Editing a minibinder against glutathione peroxidase

The target was a glutathione peroxidase from a bilaterian animal: MAAAEGIGNADYKLATSIYDFTVTDIDGNQVSLEKYRNHVCIIVNVASKCGYTHVNYTQLVDLQERFESKGLKILAFPCNQFMSQEPGTSEEIKCFISGYKGDGKFDVFSKVNVNGEDAHPLWKYLKEKQGGLLIDAIKWNFTKFVINKQGQPVERCAANVNPFDMEKSIVKCLNE

The starting design was a 68-residue minibinder: VEFDEGMTKEEKIRLILETIMMSALKKFKEKLASDSSMSDEEKEAAYQKELLKLSKLAQTLFSILISL

Predicted complex (target, then binder):
């Protein structure tokens, strides 16, 4: 299966964990999410030109610096669906993240859609497993999912929940 | 709304406008939740339409405020 979504993405409702998905990293390489087995992950849709960008990147870098050795991984998915706030090329996005000292701290992926028929199957899976109140669609930039060491989404946080407010949940997952 | 140290004027304006927009969308979502005449699909479509409308307004206000 050579589709951009990878082999495990043909029907996201059949997936049993995030590890069934293949995504494209920001350099164009296909990446099986199996590589994150036994890590706690934060999966987040990101944008460079959002009002929530500064606090989220600053605090996500801090969390990764403190918890990298304990197995935290931050999976950042650029997305242009909310006010077109991520218009840049892959190179521009990488440069912007390095300005927050995020290079080497985040695993950054190629730009994706998170809502609609063209949403990446991983994001359809995340929405199914951790729906929002009433409406499952991703509501803004910097929606965050906490993924336990078994690849299961266990928490969804809206844009206005700061990464530091997620720390207790992250630590709980790290210690399980 | 609280500003972090090191935020630019642009970042502050975006944060203010997006916070107001998200508050309005939260109220709109609560109204949708109370409307038993709408299916979940209709509620999602209505939410996305309102999000687009408010996003365009926020973009217009941003352009005005940054130019002052």

The site consisted mostly of target loops, including those around Cys50, Met83 and the stretch from Leu133 to Trp140. The binder lay across them with two helices, while a loop near its N-terminus reached the target's His54. All structures and all changes in binding described here were computed, and none was checked by experiment. Each step was compared with the parent sequence, meaning the best design up to that point.

Step 1. E18Q produced a large predicted loss. In the binder's first helix, Glu18 had rested against the target's Cys50 and Trp140 and made hydrogen bonds to Gln85, Trp140 and the backbone of Gly51. Glutamine is about the same size, but it is neutral and replaces an accepting oxygen with a donor group, which may have upset this network. The variant could not be placed reliably on the target and was dropped.

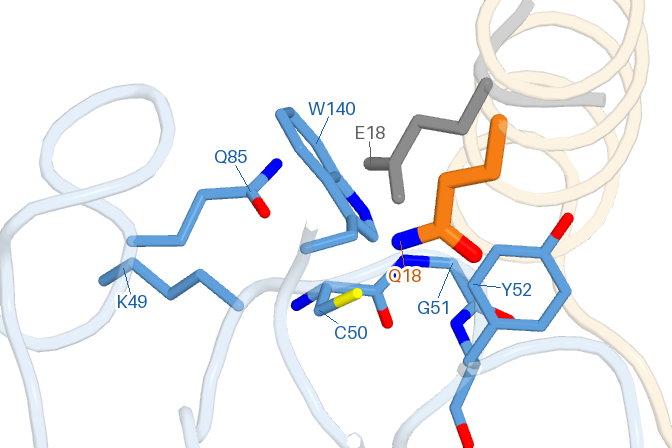
E18Q overlaid on the parent's pose near the target's Cys50, Gly51, Gln85 and Trp140, with the old side chain gray, the new one orange and target residues blue. Each close-up shows one of several predicted models, with close polar atoms joined by dashes; some don't hold up in repeat predictions, and the text doesn't count them.

Step 2. E5Y + E18Q also scored far below the parent sequence. The binder's Glu5, in the N-terminal loop, had only grazed the target's His54. Again no dependable pose emerged, so the tyrosine offered no rescue, although its own effect could not be judged.

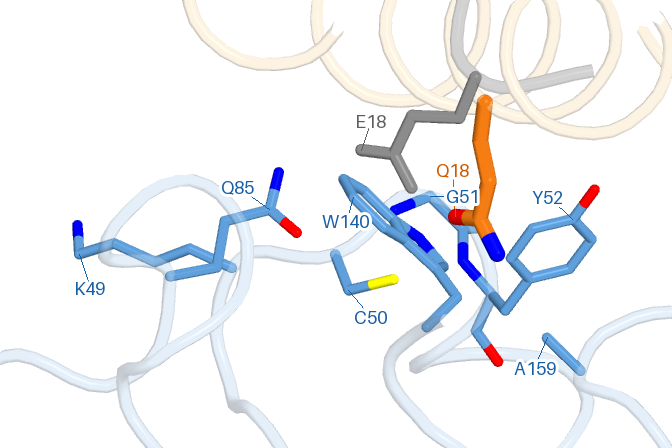
E18Q from this pair, overlaid on the parent's pose beside the target's Cys50, Gly51, Gln85 and Trp140.

Step 3. D4E + L52D was predicted to be advantageous. The binder's Asp4 had hydrogen-bonded to the target's His54; the longer glutamate gave up that bond but lay against both His54 and Val55. Position 52, in the second helix, had no lasting target contact as either leucine or aspartate. Elsewhere, the binder's Thr19 gained a hydrogen bond to the target's Tyr52. Neither edit could be credited alone, and both entered the parent sequence.

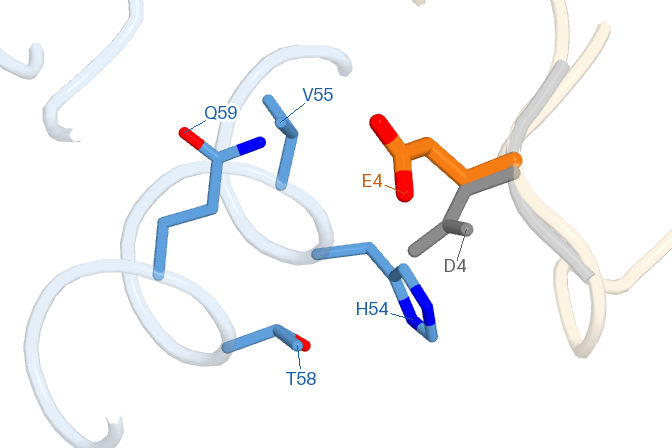
D4E with the target's His54, Val55, Thr58 and Gln59.

Step 4. G6H was predicted to be tolerated, scoring about level with the parent. Gly6 in the binder's loop had skimmed the target's His54, and histidine found no consistent partner. The position apparently had room for a ring but little use for one, so glycine stayed.

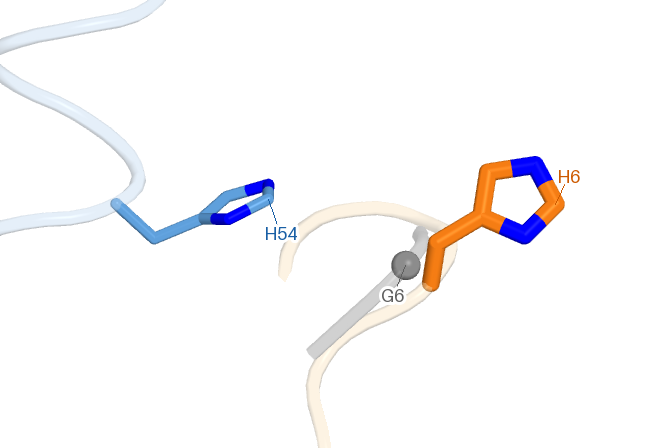
G6H near the target's His54.

Step 5. With K43H, predicted binding was weaker. The binder's Lys43, in the second helix, had brushed the target's Leu134 and Ile135, and histidine settled against Ile135. Some packing was added elsewhere, but the binder's Glu4 and Met7 left the target's His54, and Glu18 lost its hydrogen bond to Trp140. These distant losses may have outweighed the closer local fit. Lysine was retained.

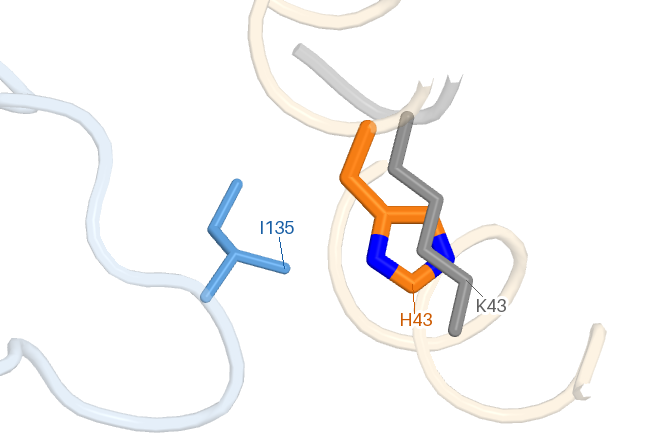
K43H beside the target's Ile135, with the old binder overlaid on the new pose.

Step 6. The predicted effect of R14I was negative. From the first helix, the binder's Arg14 had lain along the target's Lys49 and Cys50 and donated a hydrogen bond to the Lys49 backbone. Isoleucine, shorter and with no side-chain donor, made only glancing contact with Lys49 and Gln85. The binder shifted, adding contacts with the target's Met83 and Trp140 while losing those of its loop with His54 and Val55. Arginine probably helped hold this end in place, and it stayed.

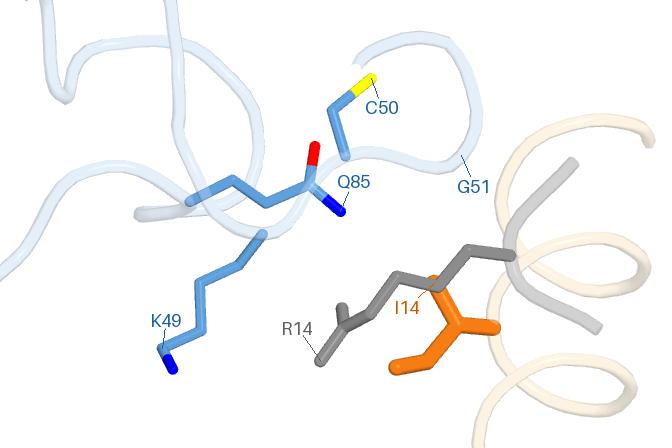
R14I with the target's Lys49, Cys50, Gly51 and Gln85.

Step 7. D40K gave a predicted gain. The binder's Asp40, in the second helix, had no regular partner, whereas lysine formed a salt bridge with the target's Asp136. The nearby binder residue Lys43 also came to rest on Leu134. Replacing a short acid with a long, positive side chain near a target acid was a likely source of the improvement, and D40K was carried forward.

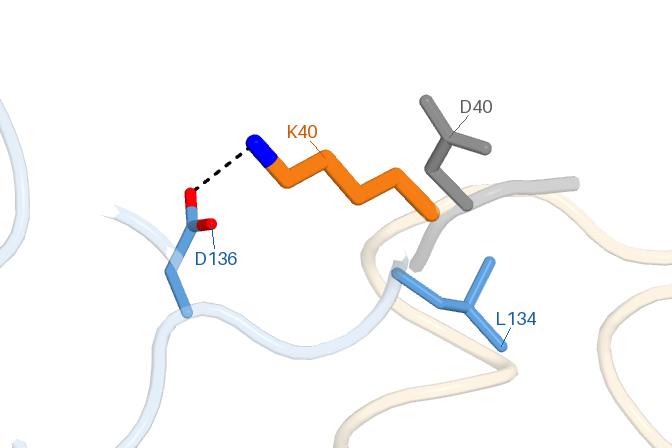
D40K with the target's Leu134 and Asp136.

Step 8. L51Y was predicted to be severely damaging. The binder's Leu51, in the second helix, had nestled against two aromatic target residues, Phe82 and Trp140. Tyrosine kept only the Trp140 contact, and the binder's Glu44 lost a hydrogen bond to the backbone of Asp136. A rigid ring with a polar tip seemed a poor match for a space that leucine fitted, and the edit was discarded.

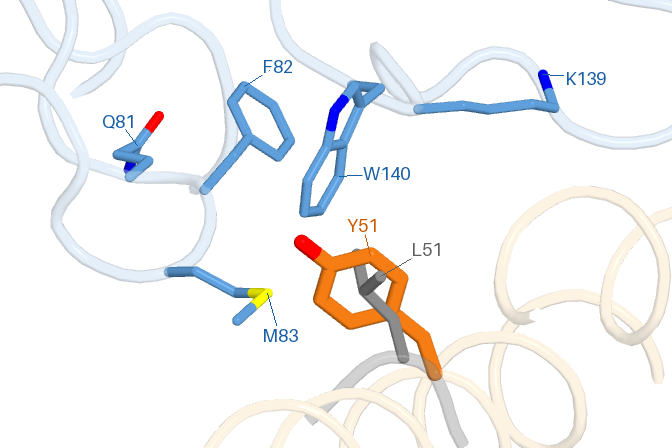
L51Y among the target's Phe82, Met83, Lys139 and Trp140.

Step 9. L15M + E44Q scored far below the parent. In the first helix, methionine preserved the contacts of Leu15 with the target's Gly51 and Tyr52, though the neighboring Arg14 came off Cys50. The binder's Glu44 had packed against Ile135 and hydrogen-bonded to the Asp136 backbone, despite sitting near that residue's negative charge. Glutamine removed the like-charge pairing but also lost the bond and most of the contact. That could explain the result, though the edits were not separated, and neither was kept.

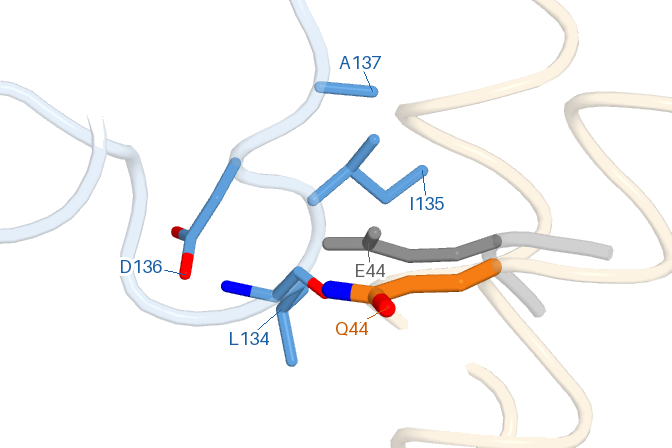
E44Q beside the target's Leu134, Ile135, Asp136 and Ala137.

Step 10. For E18Q + K29E, predicted binding was weaker than the parent's. This time the binder's Gln18 had a defined position: it still bonded to the target's Gly51 backbone and touched Trp140, but lacked the hydrogen bonds to Gln85 and Trp140. At position 29 in the first helix, lysine had contacted only Ile135, while glutamate also reached Leu134 and formed a salt bridge with Lys139. The binder moved, and its loop left His54 and Val55. The new charge pair may have partly offset E18Q, but the parent was unchanged.

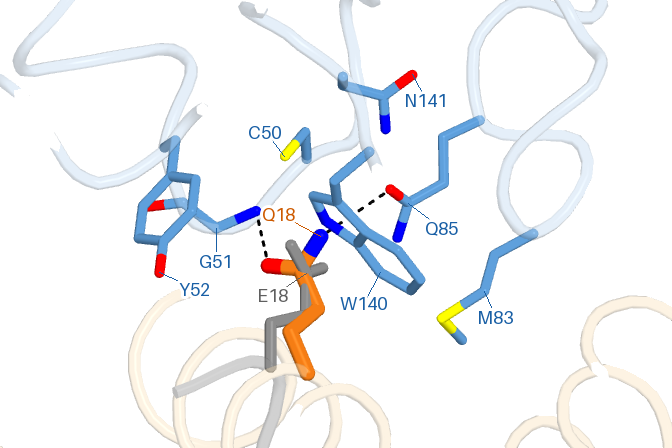
E18Q from this pair with the target's Cys50, Gly51, Gln85 and Trp140.

Step 11. E11T + A58F brought a large predicted loss. The binder's Glu11, in the first helix, had been only lightly in touch with the target's Gly51, His54 and Tyr100, and threonine no longer reached Tyr100. In the second helix, Ala58 had sat against the target's Met83, but phenylalanine held no stable contact at all. The ring may have been too large for that spot, although the threonine could also have contributed. Both were rejected.

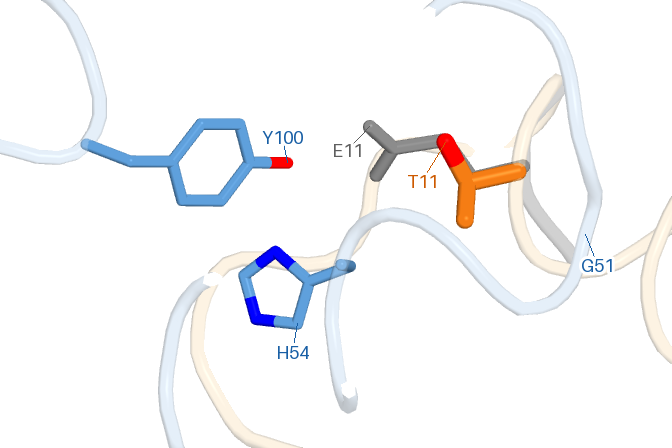
E11T near the target's Gly51, His54 and Tyr100.

Step 12. M21W + A58R had a negative predicted effect. The binder's Met21, in the first helix, had leaned on the target's Trp140; tryptophan contacted Met83 instead. Arg58 touched Met83 just as alanine had, while the binder's loop lost contacts with His54 and Lys29 came off Ile135. Added bulk around Met83 may have disturbed the fit, but either edit could have been responsible, and the pair was set aside.

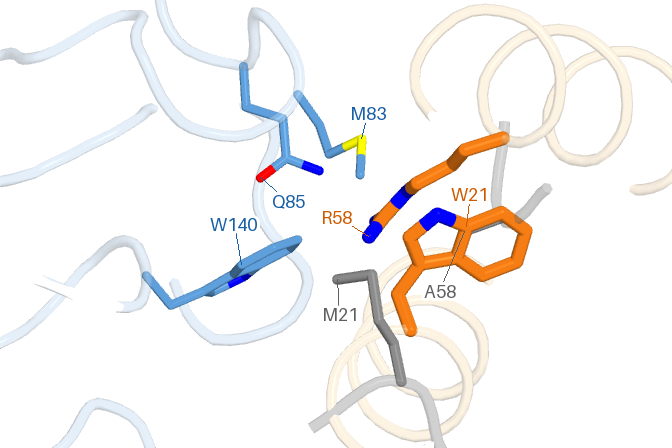
M21W and A58R with the target's Met83, Gln85 and Trp140.

Step 13. K29Q scored above the parent sequence. Where the binder's lysine had touched only Ile135, glutamine lay against the target's Leu134, Ile135 and Lys139. The pose shifted: the binder's Met21 gained Met83, Met22 gained Tyr52 and Leu32 gained Ile135, while the loop released His54 and Val55. Removing a positive charge near Lys139 plausibly let the helix approach, consistent with the similar contacts of glutamate in step 10. K29Q joined the parent.

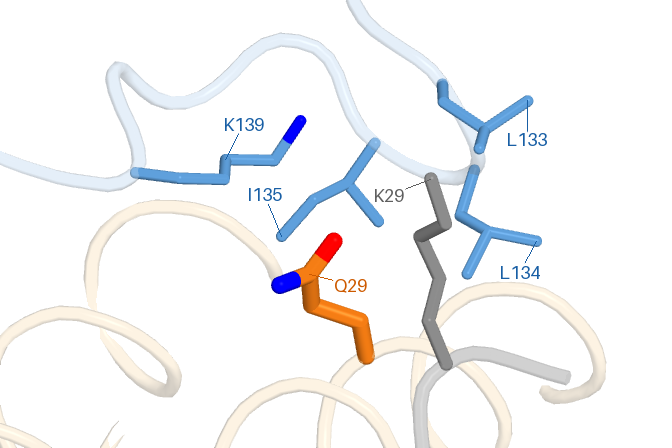
K29Q with the target's Leu133, Leu134, Ile135 and Lys139.

Step 14. With Y47N, predicted binding was much weaker. The binder's Tyr47, in the second helix, had spanned the target's Ile135, Ala137 and Lys139 and hydrogen-bonded to the Lys139 backbone. Asparagine kept only Ile135, presumably lacking both the surface and the reach of tyrosine. The binder shifted and its Glu4 returned to His54 and Val55, but contacts with Met83 and Tyr52 were lost. Tyrosine remained.

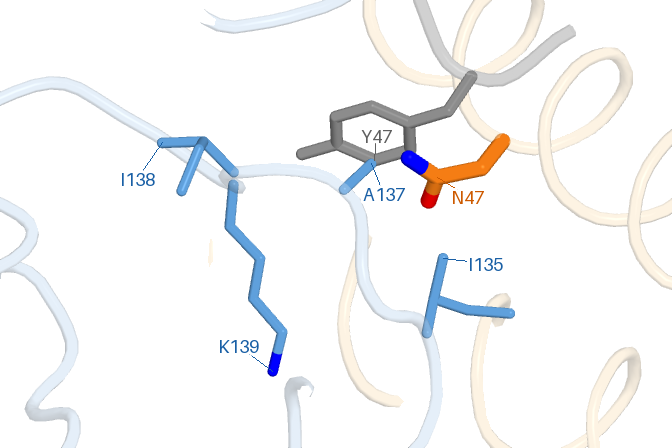
Y47N with the target's Ile135, Ala137, Ile138 and Lys139.

Step 15. A33E was predicted to be highly damaging. The binder's Ala33, in the first helix, had sat against the target's Leu134. Glutamate touched both Leu134 and Ile135, but the binder's Gln29 lost Leu134 and Tyr47 lost Ile135. A charged group is costly to bury against greasy side chains, and this one may also have crowded its neighbors. It was not adopted.

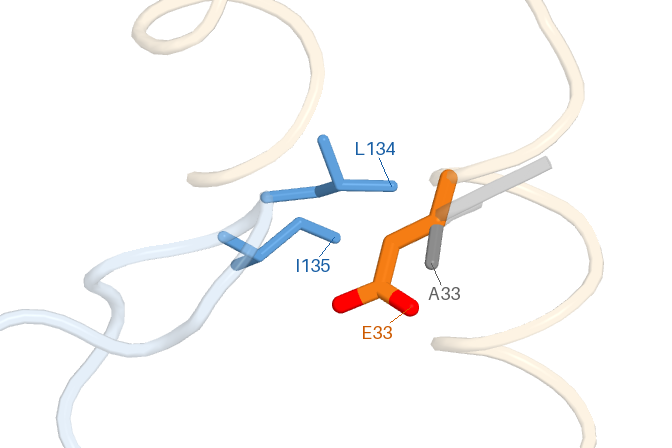
A33E against the target's Leu134 and Ile135.

Step 16. L51K led to a large predicted loss. The binder's leucine had packed against the target's Phe82 and Trp140, and with lysine there was no trustworthy pose from which to read new contacts. Together with step 8, this suggested a need for a nonpolar side chain of moderate size, so leucine stayed.

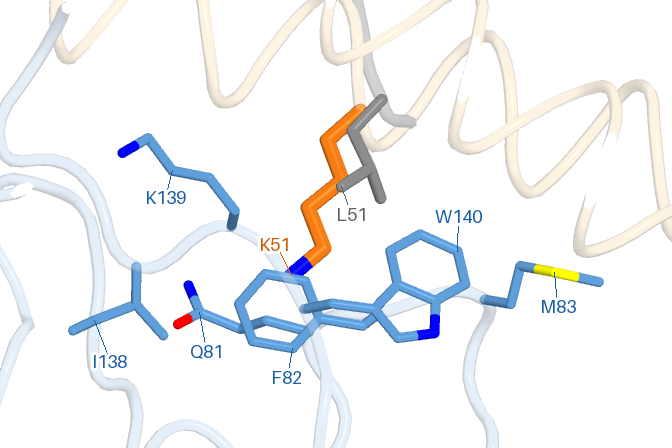
L51K overlaid on the parent's pose near the target's Phe82, Met83 and Trp140.

Step 17. For M22L + K27E, the predicted effect was positive. Both positions lay in the binder's first helix. Met22 had touched the target's Tyr52 and Trp140, and leucine kept only Trp140, while position 27 stayed clear of the target before and after. The binder's Leu17 gained a contact with Met83. These small changes did not clearly explain the gain or show which edit caused it. Both were kept.

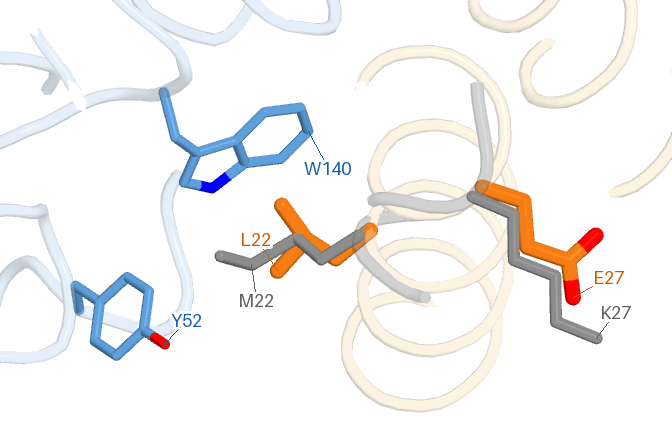
M22L and K27E, with the target's Tyr52 and Trp140.

The best design came from step 17 and carried D4E + M22L + K27E + K29Q + D40K + L52D. It scored far above the starting design, with a confidently predicted interface.

Its sequence was: VEFEEGMTKEEKIRLILETIMLSALKEFQEKLASDSSMSKEEKEAAYQKELDKLSKLAQTLFSILISL

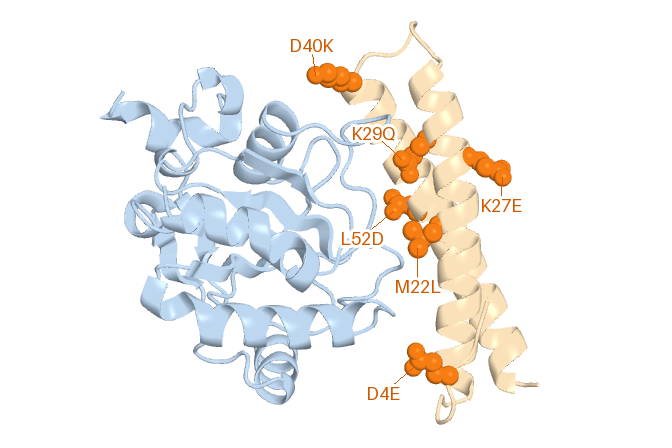
The whole final complex, with the target pale blue, the binder pale orange and side chains that differ from the start as orange spheres.

The predictions favored a nonpolar center built around the target's Trp140, Phe82 and Met83, covered by the binder's Leu17, Met21, Leu22, Leu25 and Leu51. Beside it, they favored precise polar contacts: glutamate at binder position 18 for the target's Gly51 backbone and Gln85, and arginine at 14 for the Lys49 backbone. Along the target's loop from Leu134 to Lys139, the preferred binder residues were a long, aromatic Tyr47, a small Ala33, a neutral Gln29 near Lys139 and a positive Lys40 opposite Asp136. The binder's Glu44 ended in a salt bridge with the target's Lys127, and Gln48 hydrogen-bonded to Asn115 and the Gln81 backbone, though neither position was tested alone.

The predictions argued against neutralizing the binder's Glu18, shortening Arg14 or Tyr47, and putting histidine at 43, an acid at 33, or tyrosine or lysine at 51. Bulky residues at 58 also fared poorly, but only in paired edits. Contact with the target's His54 appeared dispensable, and extra contacts at an edited position did not ensure a predicted gain when others were lost elsewhere.